Interviewer: What is the target?

Designer: A DUF1203 domain-containing protein from Paremcibacter congregatus, possibly just one domain of it. The site combines an exposed strand with neighbouring loops and a helix. All the structures and binding outcomes we discuss come from prediction, not measurement.

Interviewer: The target sequence is: MRRQQMSFIFNALDDREFSHLYGLSDAELAAQGVVTRIADSPSFPCRVTLEGARIGERVLLLNHTHLDVNSPYRASYAIYVRDGAKTRRLAPGELPDYLQNAQIALRAFDRKALLVAYQLTPGSDAHDYLDEMLAQPEVAHVDVHFAGPGCYFGRVTRCP

The starting binder is: RNMFFSEKQREMLHAFEAYAAQNGTQHAEKFFAFLDANPGPTEEEMKAFYKENFPEFYKEFFS

Here is the predicted structure of the unmutated complex.
């Protein structure tokens, strides 16, 4: 099936938001409300690299406001960032491999951050749903969350 | 069409936005937990969510 008139970008978080935390000691991080973990399973998805941390890798656990607007959908969630992470840049229409076997929720918002669409899907099926959501002119962005725990993972926008 | 909220569902969502702005309340955590458990909800299921979780709003909007 051919995509109609559009492609999208899956956006990672900007590493410049977190780089002041990189390389700090556990005590220095704790003073800023940041918890450290050593990844011991695939379940440490980094929102900057859009990949799971490698086993034995140091990760930062911190609170991030992913929808920072005056709407009933204003929300923050604890997220992982791999220590030293650099922002992943995905190609148009590309989805992170990390999501392929995950159950995810697609939350589509208008320019006033009001919810206009919602879809629960395995990540392997998400591309067509994202195409359909972003084809609607009133959709400004789609936020991708893990289903169940509800953690924010990334944001999808139309390609300019 | 399971992805997109109907006009009446959007009306409920927009009405709650106005209520929340006036009353300093939020529903995001509860609402997305509801959607994760009830994907593609009907209008009646959304009304029940608001009745259960935000009865003051429900009384004002659905009177």
């Amino acid at each position: 099936m051919r995509r109609q008139q559009m492609s999208f970008i899956f956006n990672a978080l900007d590493d410049r938001e977190f780089s002041h935390l990189y390389g700090l000691s556990d005590a220095e991080l704790a003073a800023q409300g940041v918890v450290t973990r050593i990844a011991d399973s695939p379940s440490f998805p980094c929102r900057v690299t859009l990949e799971g941390a490698r086993i034995g890798e140091r990760v930062l656990l911190l609170n991030h406001t992913h929808l920072d607007v005056n709407s009933p959908y204003r929300a923050s969630y604890a997220i992982y960032v791999r220590d030293g992470a650099k922002t992943r840049r995905l190609a148009p229409g590309e989805l992170p491999d990390y999501l392929q076997n995950a159950q995810i929720a697609l939350r589509a918002f208008d320019r006033k951050a009001l919810l206009v669409a919602y879809q629960l899907t395995p990540g392997s099926d998400a591309h067509d749903y994202l195409d359909e959501m972003l084809a609607q002119p009133e959709v400004a962005h789609v936020d991708v969350h893990f289903a169940g725990p509800g953690c924010y993972f990334g944001r999808v926008t139309r390609c300019p | 069409r399971n992805m997109f909220f109907s006009e009446k569902q959007r009306e409920m969502l927009h009405a709650f936005e106005a209520y929340a702005a006036q009353n300093g309340t939020q529903h995001a955590e509860k609402f997305f937990a509801f959607l994760d458990a009830n994907p593609g909800p009907t209008e009646e299921e959304m009304k029940a969510f608001y009745k259960e979780n935000f009865p003051e709003f429900y009384k004002e909007f659905f009177s």

How do they meet?

Designer: The binder's opening loop pairs with the target strand around Val116 and Tyr118, while its first two helices cover the target's Tyr73, Leu114 and Leu115. Each mutant is compared with the working design, the best binder so far.

Interviewer: Suppose Glu17Gln, Gln26Lys and Leu35Trp go into the binder. What happens?

Designer: Binding would probably weaken sharply, with no reliable placement on the target. Glu17, in the first helix, lies against the target's Pro72 and Leu114. In the second, Gln26 only grazes the target, while Leu35 rests on its Tyr118. Lost charge or tryptophan's bulk could be responsible.

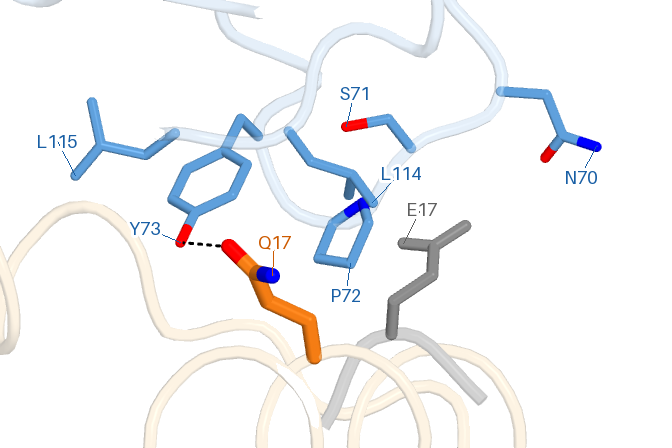
Glu17Gln near the target's Pro72 and Leu114, with the old side chain gray, the new one orange and target residues blue. Here and below, any dashes link polar atoms that lie close in one sampled model; the text follows the consensus of the predictions, so the two can differ.

Interviewer: Would Phe5Leu, Phe31Tyr and Asp36Gly be a gain or a loss?

Designer: A large predicted loss, leaving no dependable pose. Phe5, in the opening loop, covers the target strand from Leu115 to Tyr118. In the second helix, Phe31 meets the target's Tyr73 and Leu115, and Asp36 hydrogen-bonds to its Tyr118. Leucine offers less surface and glycine has no side chain, but the effects can't be separated.

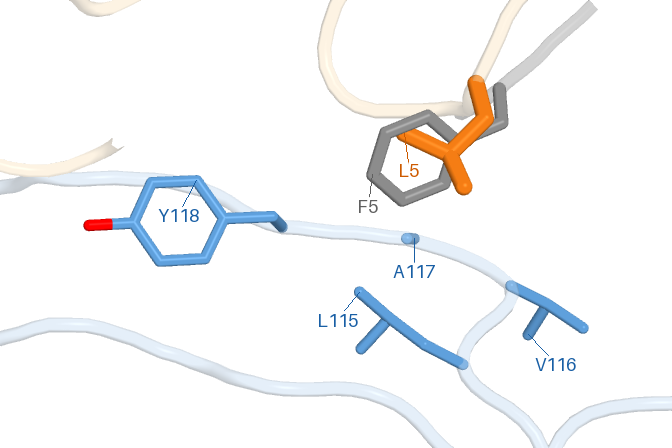
Phe5Leu beside the target strand from Leu115 to Tyr118.

Interviewer: Is His14Tyr with Phe31Tyr an upgrade or a downgrade?

Designer: A predicted downgrade. His14, in the first helix, leans on the target's Leu114, whereas tyrosine there finds no lasting contact. Tyr31 keeps the target's Leu115 but loses Tyr73. Either loss could matter.

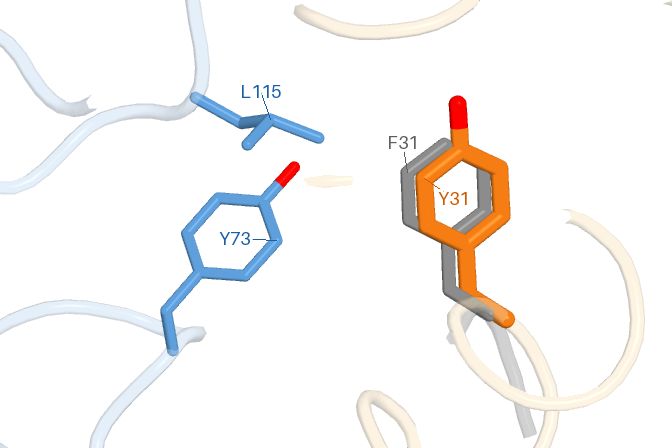
Phe31Tyr with the target's Tyr73 and Leu115.

Interviewer: What if we introduce Phe4Ile and Phe32Ile?

Designer: Binding would likely fall steeply, and the pose becomes uncertain. Phe4, in the opening loop, touches the target's Ala117 and Gln136. Phe32, in the second helix, sits against its Tyr73, Arg107 and Leu115. Isoleucine is shorter and branches near the backbone, so it may fit either spot poorly.

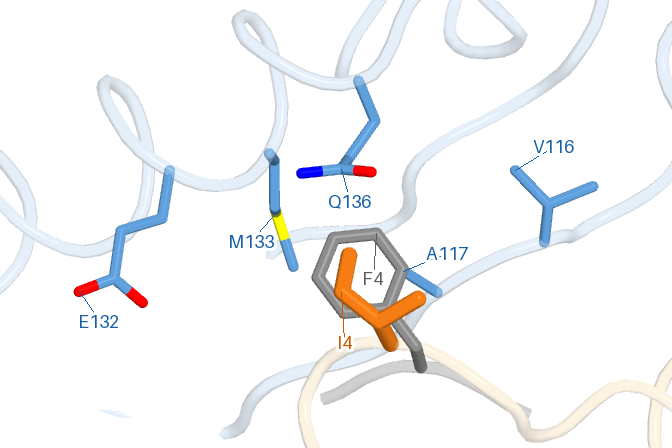
Phe4Ile near the target's Ala117 and Gln136.

Interviewer: Gain or loss for Phe31Val, Phe32Ile and Leu35Phe?

Designer: A heavy predicted loss, with no convincing complex. These second-helix positions cover the target's Tyr73, Leu115 and Tyr118. All stay hydrophobic, which suggests shape matters too.

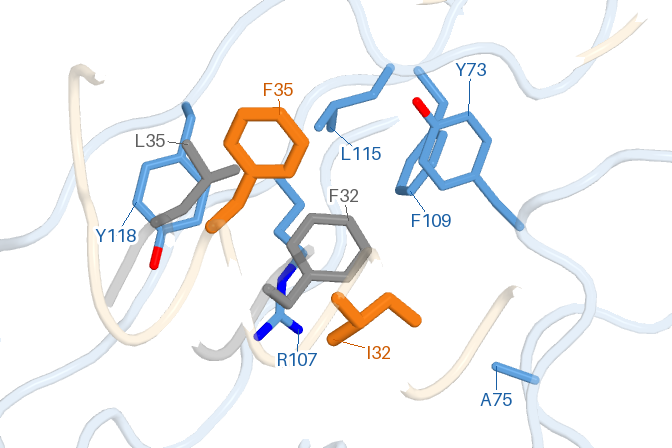
Phe32Ile and Leu35Phe near the target's Tyr73, Arg107 and Tyr118.

Interviewer: Are Arg10Tyr and His14Tyr an upgrade or a downgrade?

Designer: A major downgrade in the prediction, without a trustworthy pose. Arg10, in the first helix, touches the target's Val116 and forms a salt bridge with Glu138. Tyrosine can't supply that charge, though replacing His14 may also contribute.

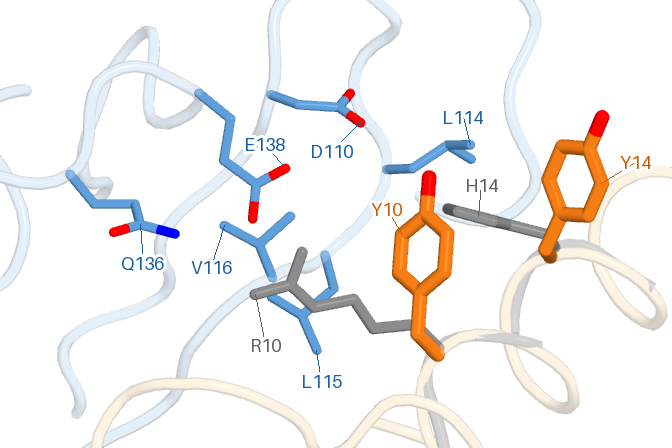
His14Tyr and Arg10Tyr laid onto the earlier design's pose, near the target's Leu114 and Glu138.

Interviewer: Suppose we make His14Arg and Thr25Asn.

Designer: Binding would likely improve. Arg14 keeps the contact with the target's Leu114 and adds a hydrogen bond to the backbone of Leu115, plausibly through its longer reach. Position 25, in the second helix, has no stable contact before or after. Arginine is the likelier cause, but isn't tested alone. Both changes enter the working design.

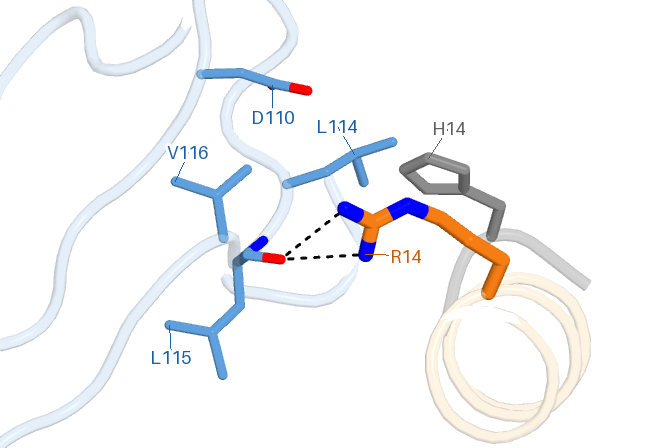
His14Arg beside the target's Leu114 and Leu115.

Interviewer: Would Phe5Tyr and Arg10Ala be a gain or a loss?

Designer: A large predicted loss, and the binder no longer docks reliably. Alanine removes the salt bridge to the target's Glu138, while tyrosine brings a hydroxyl to a largely nonpolar contact along the strand. Either could hurt.

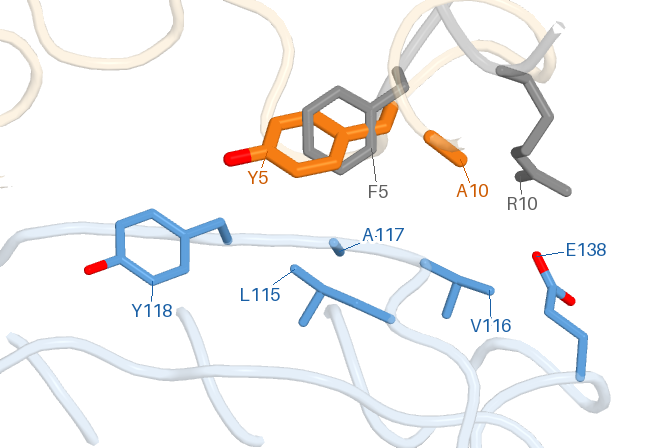
Phe5Tyr and Arg10Ala with the target's Val116, Tyr118 and Glu138.

Interviewer: Upgrade or downgrade for Arg14Asn with Gly24Leu?

Designer: A steep predicted downgrade, with the placement unresolved. Asparagine may be too short to reach the target's Leu115 backbone. Gly24 makes no regular target contact, but it links the first two helices, where leucine could strain the turn.

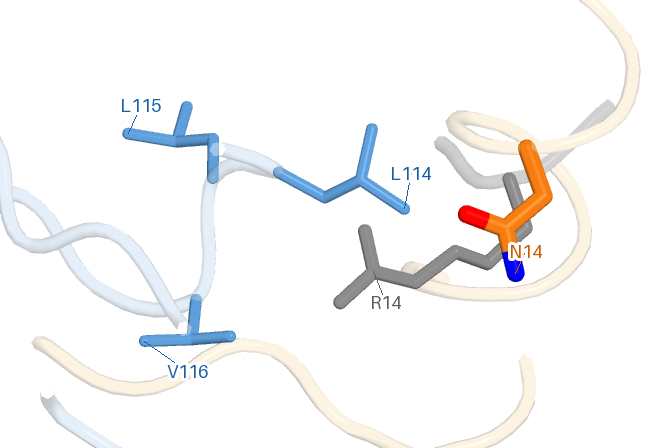
Arg14Asn near the target's Leu114 and Leu115.

Interviewer: What happens with Ala21Leu alone?

Designer: Binding is expected to strengthen. Alanine, late in the first helix, has no consistent contact, while leucine reaches the target's Ser71 and Pro72. Covering proline's nonpolar ring probably helps, and this time the change stands alone. The working design takes Leu21.

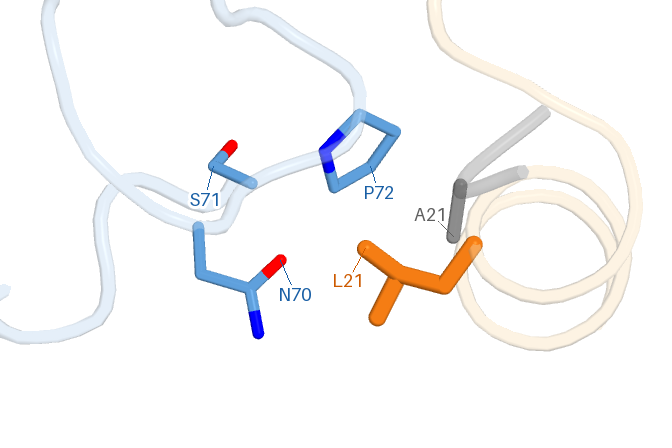
Ala21Leu beside the target's Ser71 and Pro72.

Interviewer: Are Met3Val, Phe32Glu and Asp36Val a gain or a loss?

Designer: A severe predicted loss, with no credible pose. Met3, in the opening loop, pairs its backbone with the target's Tyr118 and reaches Gln119, Tyr129, Glu132 and Met133. Valine lacks that length. Glu32 puts charge where a ring sat, and Val36 can't hydrogen-bond through its side chain. All three are suspects.

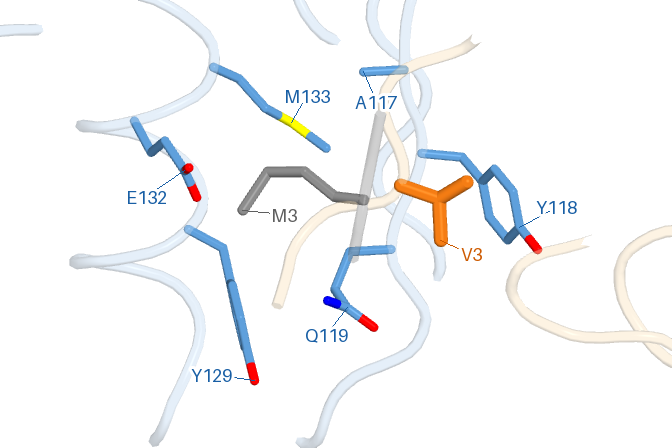
Met3Val near the target's Tyr118, Tyr129 and Met133.

Interviewer: And Arg14Asn, Glu17Pro and Phe32Ile, upgrade or downgrade?

Designer: A large predicted downgrade, again without a settled pose. In the working design, Glu17 hydrogen-bonds to the target's Tyr73. Proline can't do that and tends to disrupt helices. The other two changes also appear in earlier losing mutants, so the blame is uncertain.

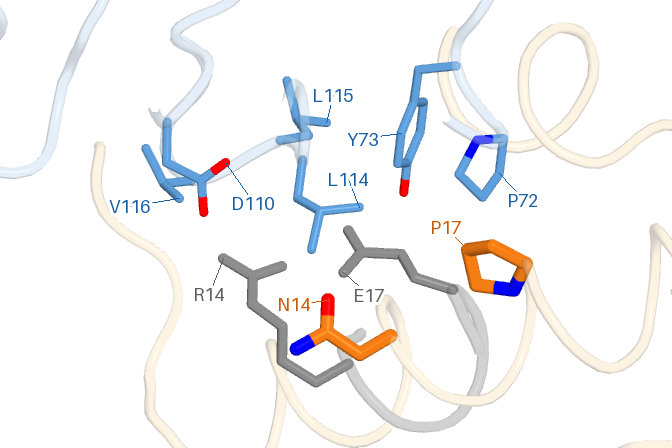
Glu17Pro and Arg14Asn near the target's Tyr73, Leu114 and Leu115.

Interviewer: Suppose Phe32Leu and Phe62Leu are introduced.

Designer: Binding would probably improve. Leu32 keeps the target's Tyr73 and Arg107 but gives up Leu115. The binder's Phe31 also eases off Leu115, while its Ala28 gains the target's Pro72. Position 62, in the last helix, holds no target contact either way. The second helix may seat better, though the contacts don't clearly explain the result. Both changes carry forward.

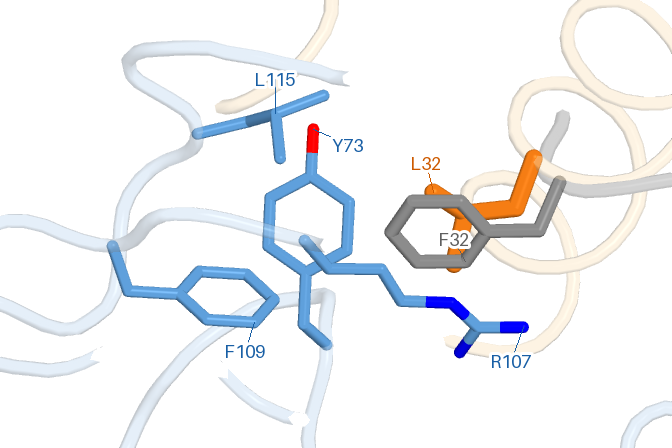
Phe32Leu among the target's Tyr73, Arg107 and Leu115.

Interviewer: Would Ala20Ile and Leu21Ile be a gain or a loss?

Designer: A large predicted loss. In the first helix, Ile20 presses on the target's Pro72, which alanine only brushes. Ile21 keeps Pro72 but loses Ser71. Adjacent isoleucines may crowd that loop or suit the helix less well.

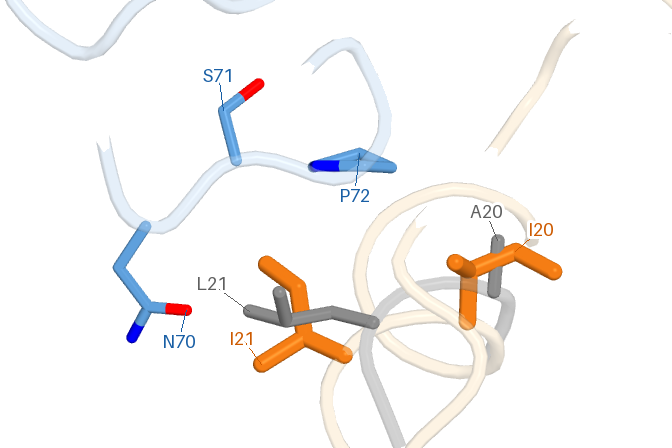
Leu21Ile and Ala20Ile beside the target's Ser71 and Pro72.

Interviewer: Is Phe31His an upgrade or a downgrade?

Designer: A sharp predicted downgrade, with no reliable pose. Phe31 now only skims the target's Tyr73 and Leu115, so its contacts hardly explain this. It may support the binder's own core, where a more polar ring would fit badly.

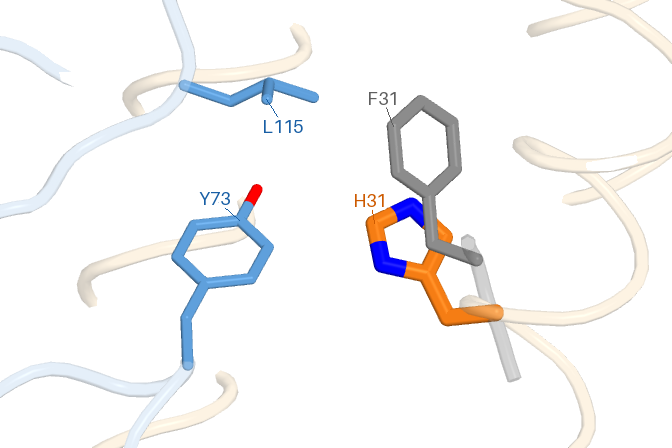
Phe31His laid onto the earlier design's pose, near the target's Tyr73 and Leu115.

Interviewer: What would Asn2Ser, Gln22Lys and Glu29Gln do?

Designer: They would likely improve binding. Position 2, in the opening loop, and position 22, in the first helix, form no lasting contacts before or after. In the second helix, Gln29 lightly meets the target's Tyr73, Arg74 and Ala75, where glutamate had no steady hold. That is too little to explain the result. All three join the working design.

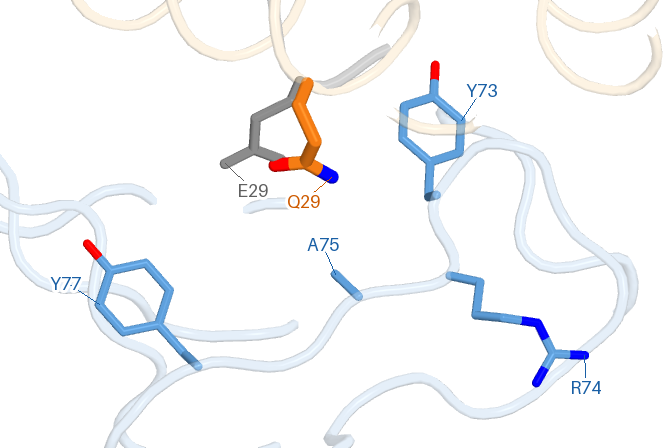
Glu29Gln near the target's Tyr73, Arg74 and Ala75.

Interviewer: Gain or loss for Leu32Gln?

Designer: A large predicted loss. Glutamine keeps the target's Tyr73 and Arg107 and even adds a hydrogen bond to Arg107. I infer that this spot prefers a nonpolar side chain, with the new bond failing to repay the cost of shielding an amide from water.

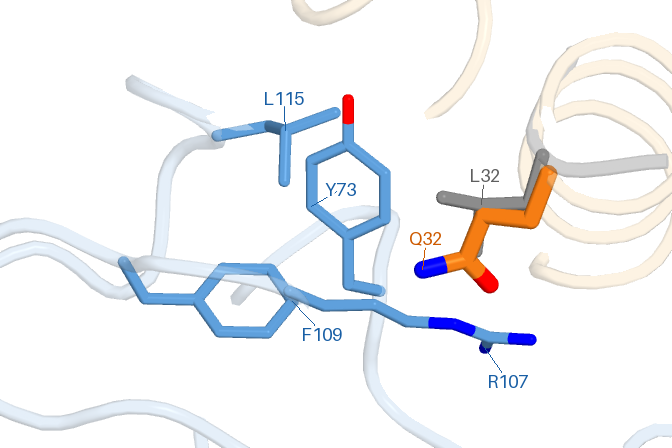
Leu32Gln between the target's Tyr73 and Arg107.

Interviewer: Is Leu21Phe an upgrade or a downgrade?

Designer: Neither; it is predicted to be a sideways move. Leucine by now touches the target's Asn70, Ser71 and Pro72, and phenylalanine meets the same residues. The extra bulk seems to add nothing, so leucine stays.

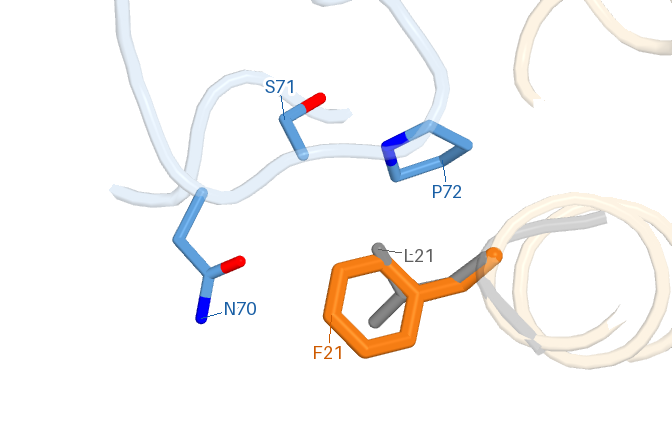
Leu21Phe beside the target's Asn70, Ser71 and Pro72.

Interviewer: Which design is best overall?

Designer: The one carrying Asn2Ser, His14Arg, Ala21Leu, Gln22Lys, Thr25Asn, Glu29Gln, Phe32Leu and Phe62Leu. It is predicted to bind far better than the start, with a confidently modelled interface in which Asn25 now hydrogen-bonds to the backbone of the target's Arg74.

Its sequence is: RSMFFSEKQREMLRAFEAYALKNGNQHAQKFLAFLDANPGPTEEEMKAFYKENFPEFYKEFLS

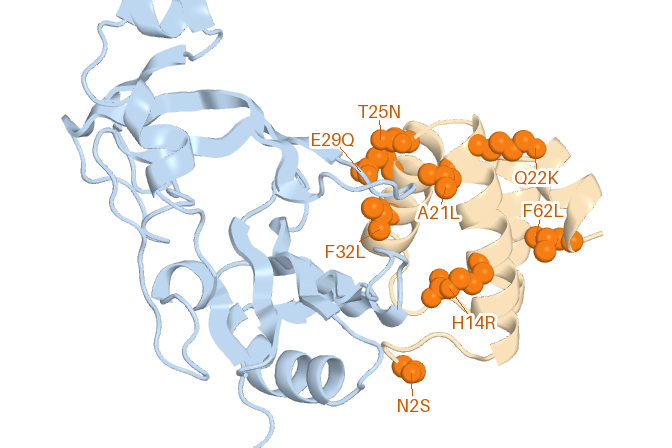
The final complex, with the target pale blue, the binder pale orange and side chains that differ from the start as orange spheres.

Interviewer: So what does this target want from a binder?

Designer: The predictions favor an opening loop paired with the target strand, with long or aromatic nonpolar side chains at Met3, Phe4 and Phe5. In the first helix, they favor Arg10 facing the target's Glu138, Arg14 reaching its Leu115 backbone and Glu17 bonding to its Tyr73. In the second, Leu35 and Asp36 hold the target's Tyr118. Those positions were only changed in combination, so their individual importance is less certain.

The clearest evidence comes from single changes. It favors leucine or phenylalanine at binder position 21 against the target's Pro72 loop, phenylalanine at 31, and nonpolar leucine at 32 against the target's Tyr73 and Arg107. Avoid histidine at 31 and glutamine at 32, even with its extra hydrogen bond, and be wary of valine or isoleucine at the interface, since every mutant introducing them is predicted to bind far worse.